# A nanobody against a Pseudomonas DUF7668 protein

The target is a DUF7668 domain-containing protein from an unclassified Pseudomonas; the sequence may represent just one domain.

Target sequence: MDVDPPLQQQIRELVNALVTADYATLCAEGWLGRLRQDDVQLCLHEYGATLVAPPPAFIDSIERYAYQDGSGLHLDVPLWTAEEGLSDLTLSLQVLFEGDRPQLQMLDLHVL

Starting nanobody: EVQLVESGGGLVQAGGSLRLSCVASGITISDYIMAWYRQPPGNERDWVATILDDWLFYADSVKGRFTVSRDNAKNTLYLQMNSLEPEDTATYYCWDFNNAIWGQGTLVTVSS

Backbone model:
Amino acid sequence: MDVDPPLQQQIRELVNALVTADYATLCAEGWLGRLRQDDVQLCLHEYGATLVAPPPAFIDSIERYAYQDGSGLHLDVPLWTAEEGLSDLTLSLQVLFEGDRPQLQMLDLHVL
Amino acid sequence: EVQLVESGGGLVQAGGSLRLSCVASGITISDYIMAWYRQPPGNERDWVATILDDWLFYADSVKGRFTVSRDNAKNTLYLQMNSLEPEDTATYYCWDFNNAIWGQGTLVTVSS
């Protein structure tokens, strides 16, 4: 009976950890992927706005792309800030379908 | 023991429709990432469609023509294929990412 949380719930938890600066959770879950904590923090600092929890329906705004060999997904998640609401700051995620469960990781944090 | 059994294949004229079924046993498909692949004669298997939670993904070659779905009460994955073309001729397989198993396949032949 090994049931992982739904992917959408994992994405919500990842975004919440980023919003609350819970890098311990991001690291422990493997969600940082190849990104370094320092680089993420620098990117957020240079952007200069305050991340806030997105509205619950933010899942609907995620742009979703499947790799054409079926091996995984690329997701572009717009972030929310106190100053802007829906911002141009975008979190890119990868989901890989390897092993016995999906592996969710941050790929990049960038401005559109 | 996990088993996937595909059915619904057959001979159909170009422009026609078929619905494929994949009945699962030994797993509960609502908990899993499921996909359809196809193997044209003499070629390798190609990804067709994936269902993950309530998200649906399609290869570019079938987008707009095929629809993947599942019926959790019947533990069955479906592939509705519309506007079939001769290049859709293949053996169609369902795939369970979590257990890394294939069904035995169901042959679809699309005549010109």

The target's site combines helix residues (Leu7, Gln8, Ile11), strand residues (Arg64, Ala66, Leu73, Leu75) and loops spanning Tyr67 to Gly70 and Phe97 to Pro102.

All structures and binding outcomes here are predictions, with no affinity measurements behind them. Each mutant is made from, and compared with, the best design so far, called the template.

## D54G+W55F

Binder Asp54, in CDR2, hydrogen-bonds to target Gln8, while neighbouring Trp55 rests against target Gln8, Ile11, Arg64, Leu73 and Leu75. The predicted effect of swapping both is a far looser hold. The mutant cannot be placed reliably. A smaller ring may underfill this largely hydrophobic patch, though the swaps are not separated here.

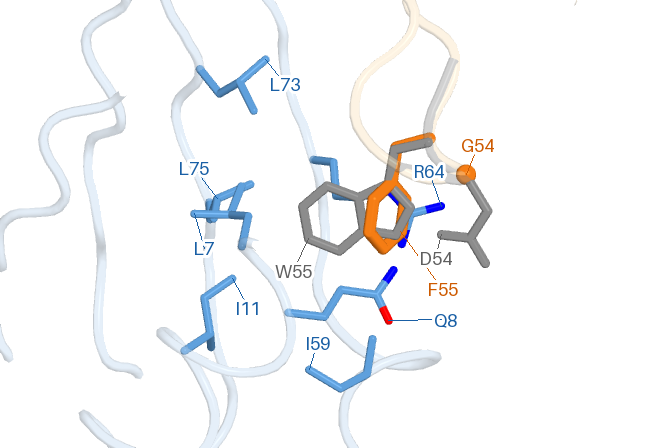
D54G+W55F overlaid on the template's pose near target Gln8, Ile11 and Leu73, with old side chains gray, new ones orange and target residues blue. Dashes in these pictures mark polar contacts in a single prediction; the text counts only contacts that most of the models share.

## D31S

Binder Asp31, in CDR1, has no lasting contact with the target. Once serine is introduced, the modelled interaction strengthens, and this mutant becomes the template. Ser31 also lacks a partner. In CDR3, binder Phe97 gains contact with target Glu98, Gly99 and Asp100, while binder Asn98 loses its hydrogen bond to that aspartate's backbone. No direct contact explains the gain.

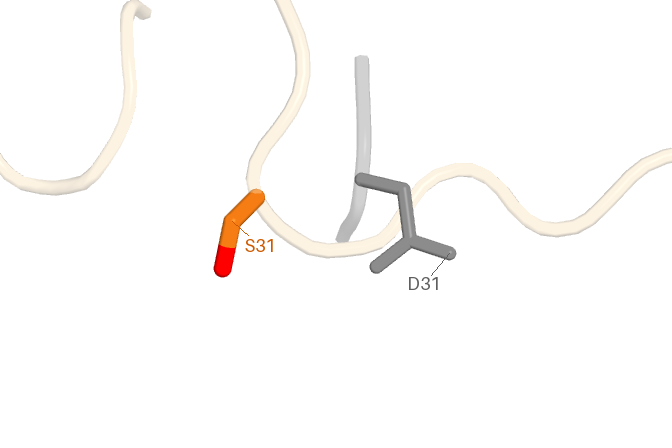
D31S with the old binder overlaid on the new pose and no target residue close enough to draw.

## W55Q+F57Y

Binder Trp55 bridges the target's helix and strands, and nearby Phe57 covers target Arg64, Ala66 and Leu73. If the binder takes on these swaps, its engagement will likely be severely impaired. No dependable binding geometry emerges. Both replacements add polarity, which plausibly suits this leucine-lined surface poorly.

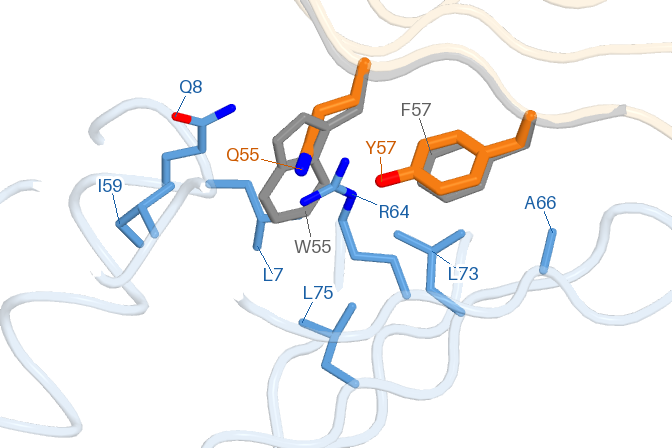
W55Q+F57Y overlaid on the template's pose near target Arg64, Ala66, Leu73 and Leu75.

## Y32H+D54G

Binder Tyr32 has no consistent partner, whereas Asp54 bonds to target Gln8. With both changed, the computed hold is about as tight, and the template stays. Neither new residue keeps a contact, and binder Trp55 leaves target Leu73. Binder Asp53 gains hydrogen bonds to target Leu7 and Gln8, perhaps compensating.

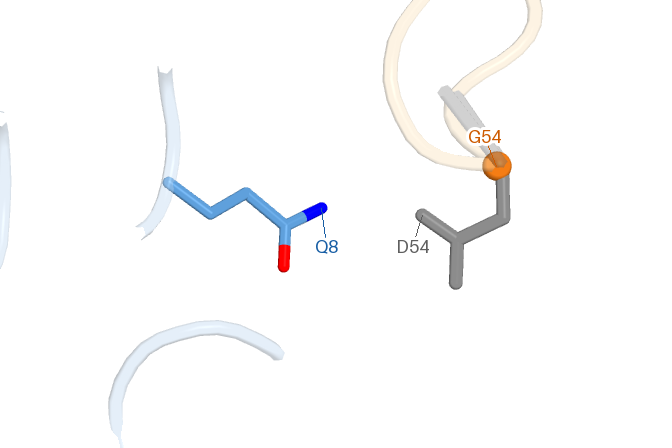
D54G beside target Gln8.

## D53V+F97W

Binder Asp53 grazes target Pro6, Leu7 and Gln8, and binder Phe97 lies along the target's Phe97 to Pro102 loop. Once these swaps are introduced, the predicted interaction weakens. Val53 brushes only Gln8, while Trp97 keeps the loop contacts and adds a hydrogen bond to the backbone of target Phe97. The contacts do not clearly explain the loss.

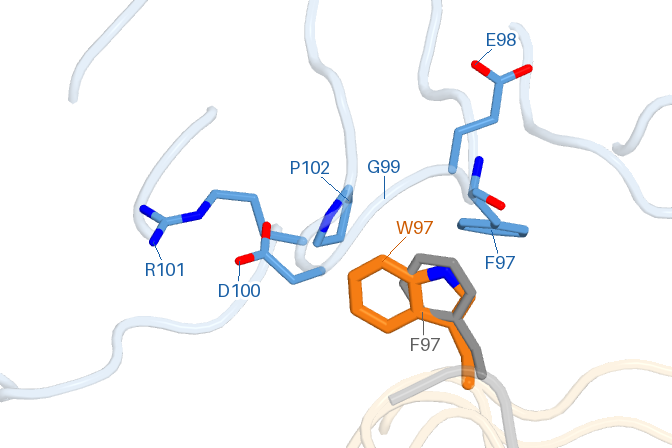
F97W against the target loop from Phe97 to Pro102.

## F57V+F97D

Binder Phe57 sits on the target's strands, and binder Phe97 on its loop. With valine and aspartate in their places, engagement is expected to be greatly impaired. The complex has no trustworthy arrangement. Losing both rings probably sacrifices buried surface, and the aspartate may be repelled by target Glu98 and Asp100.

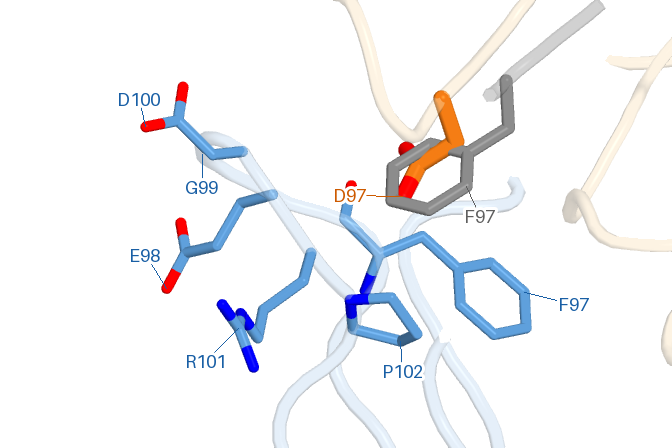
F97D near target Phe97, Glu98 and Asp100.

## Y58L+F97N

Binder Tyr58 skims target Gln68, while binder Phe97 spans the target loop. The modelled effect of this pair is a looser hold. Leu58 still skims Gln68, but Asn97 only grazes target Phe97, Gly99 and Asp100. Lost loop packing is the likely cost, despite gains elsewhere such as binder Thr50 meeting target Phe97.

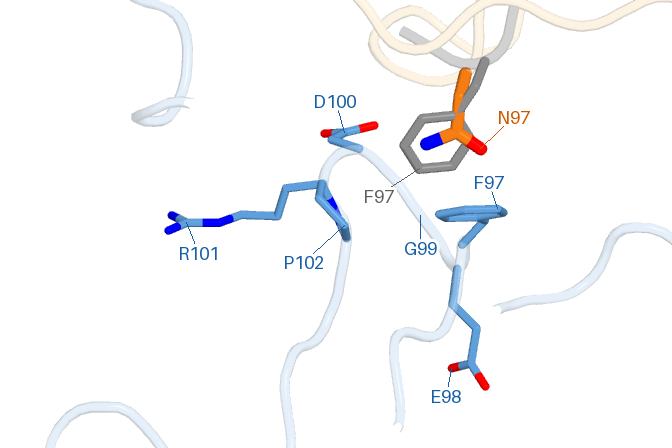
F97N beside the target loop from Phe97 to Pro102.

## A100K

Binder Ala100, in CDR3, makes no regular contact. Once lysine is introduced, the computed interaction weakens. Lys100 hydrogen-bonds to the backbone of target Gly99, but binder Phe97 loses target Glu98 and Gly99, and binder Trp55 trades target Leu73 for Leu7. The new bond seems not to repay the disturbed packing.

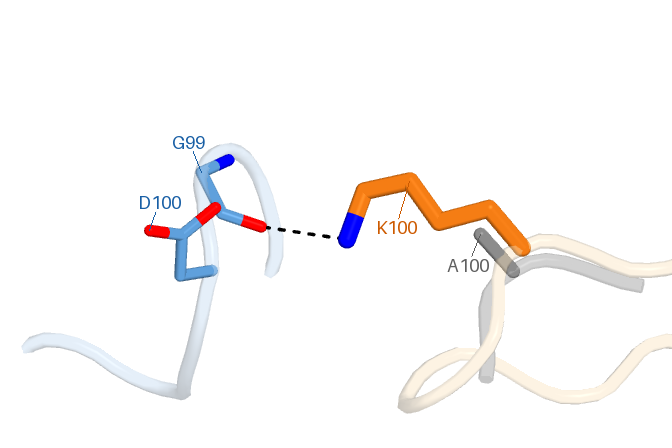
A100K beside target Gly99 and Asp100.

## L52D+F57V

Binder Leu52 nestles against target Leu7 and Phe97, and binder Phe57 against target Arg64, Ala66 and Leu73. If the binder takes on both swaps, engagement will likely be badly impaired. Its position on the target becomes uncertain. Burying a charge among hydrophobic side chains could be responsible, as could removing the ring.

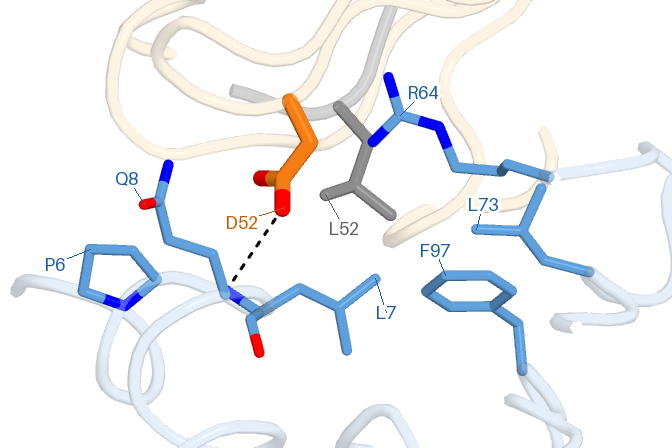
L52D near target Leu7, Leu73 and Phe97.

## D54T+A59L

Binder Asp54 bonds to target Gln8, and binder Ala59 just reaches target Gln68. After the swaps, the predicted hold is neither clearly tighter nor looser, so the template stays. Thr54 keeps the hydrogen bond and Leu59 settles against Gln68. Covering this polar loop residue apparently adds little.

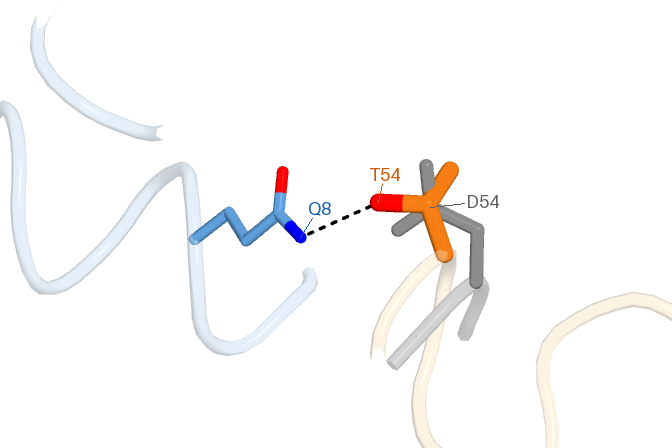
D54T beside target Gln8.

## S31D+D53E

Binder Ser31 has no stable partner, and Asp53 only brushes target Pro6, Leu7 and Gln8. Once these swaps are introduced, the modelled interaction strengthens, giving a new template with the original Asp31 restored.

Glu53 fits against those target residues and hydrogen-bonds to the backbones of Leu7 and Gln8 and to the Gln8 side chain. Binder Trp55 also reaches target Ile59. Glutamate's extra methylene probably brings its carboxylate closer to the start of the helix, where free backbone amides welcome negative charge, although D53E is not tested alone.

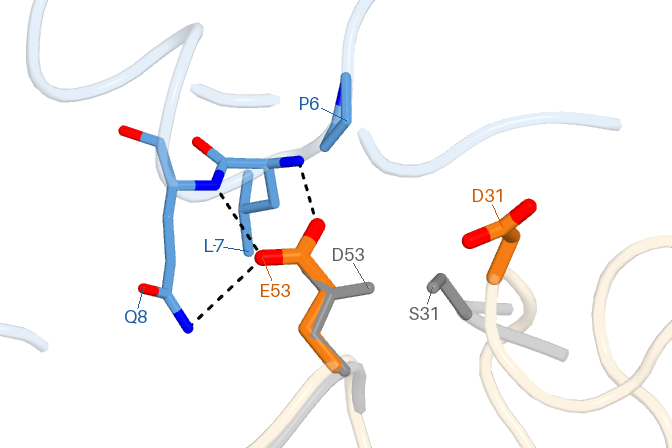
S31D+D53E with target Pro6, Leu7 and Gln8.

## F57W+F97L

Binder Phe57 covers the strands, while binder Phe97 meets target Phe97, Glu98, Asp100, Arg101 and Pro102. With these swaps, engagement is expected to be sharply impaired. No convincing placement is found. Tryptophan may crowd the strands, or leucine may cover too little of the loop.

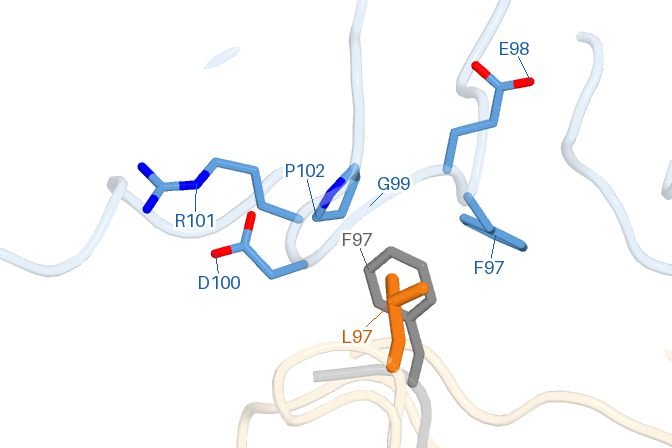
F97L against the target loop from Phe97 to Pro102.

## Y32N+L52I

Binder Tyr32 lacks a lasting contact, and Leu52 lies against target Leu7 and Phe97. The computed effect is a tighter hold, and both swaps enter the template. Ile52 keeps the same partners and Asn32 gains none. Isoleucine's branching may fit better, but the contacts cannot say which swap helps.

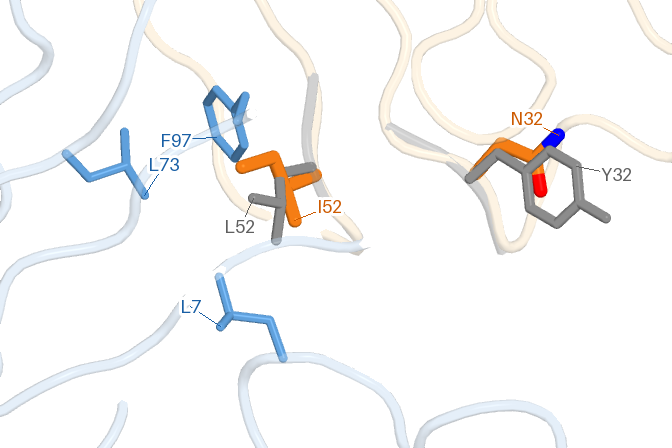
Y32N+L52I with target Leu7, Leu73 and Phe97.

## D54N+Y58F

Binder Asp54 bonds to target Gln8, and binder Tyr58 grazes target Gln68. Once both are swapped, the predicted interaction persists essentially unaltered, and the template stays. Asn54 and Phe58 reproduce those contacts, suggesting that the bond to Gln8 needs no charge.

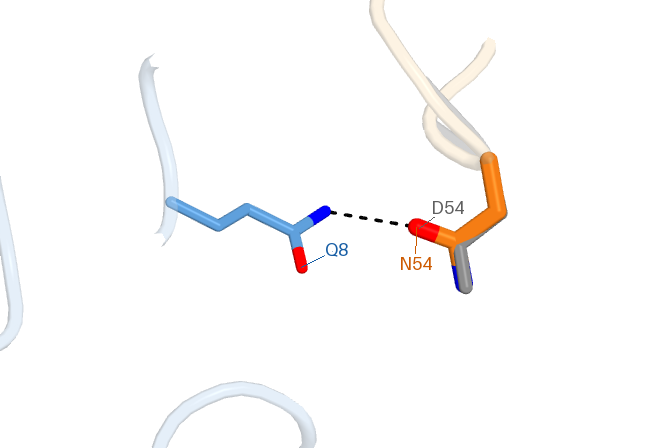
D54N beside target Gln8.

## W55M

Binder Trp55 sits among target Gln8, Ile11, Ile59, Arg64, Leu73 and Leu75. If the binder takes on methionine here, engagement will likely be severely impaired. This swap alone leaves the binding geometry unresolved. Hydrophobicity appears insufficient without the broad, rigid indole.

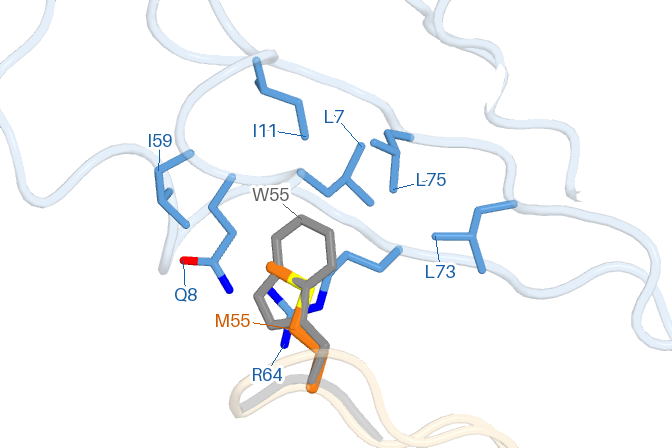
W55M overlaid on the template's pose near target Ile11, Ile59, Arg64 and Leu75.

## Y58F

Binder Tyr58 makes only glancing contact with target Gln68. Without its hydroxyl, the modelled hold is about the same, and the template stays. Phe58 still grazes Gln68, while binder Ile52 loses contact with target Phe97. The hydroxyl seems dispensable.

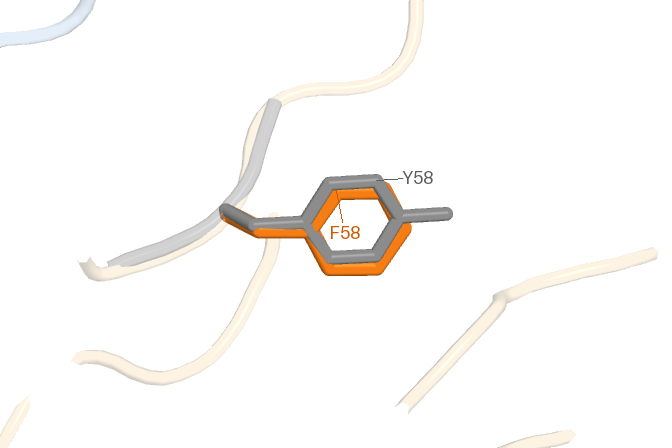
Y58F, with no target residue close enough to draw.

## Y32N+L52I+D53E and what the target wants

The best design carries Y32N+L52I+D53E. It has a confidently modelled interface and is predicted to bind far better than the starting nanobody.

Final sequence: EVQLVESGGGLVQAGGSLRLSCVASGITISDNIMAWYRQPPGNERDWVATIIEDWLFYADSVKGRFTVSRDNAKNTLYLQMNSLEPEDTATYYCWDFNNAIWGQGTLVTVSS

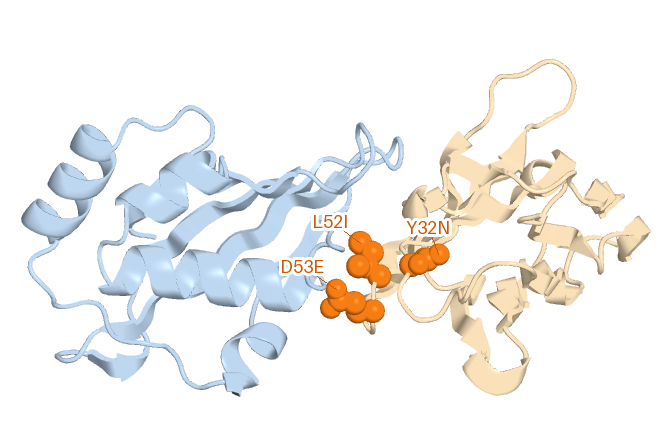
The final complex, with the target pale blue, the binder pale orange and side chains that differ from the start as orange spheres.

The predictions favor an aromatic core on the binder: tryptophan at 55 between helices and strands, phenylalanine at 57 on the strands, and phenylalanine at 97 along the target's Phe97 to Pro102 loop. Only Trp55 is tested alone; the other two preferences rest on paired swaps.

Around this core, they favor a branched hydrophobic residue at 52 and glutamate at 53, reaching the backbone of target Leu7 and Gln8. Binder Ile33, Trp47 and Asp60 also contact the target but are never varied. Binder positions 54, 58 and 59 appear more tolerant.

The changes to avoid, on these predictions, are shrinking the core rings or making them polar, placing a charge at 52, and gaining a peripheral hydrogen bond at the expense of packing. Larger rings at 57 and 97 bring no predicted benefit in the pairs tried.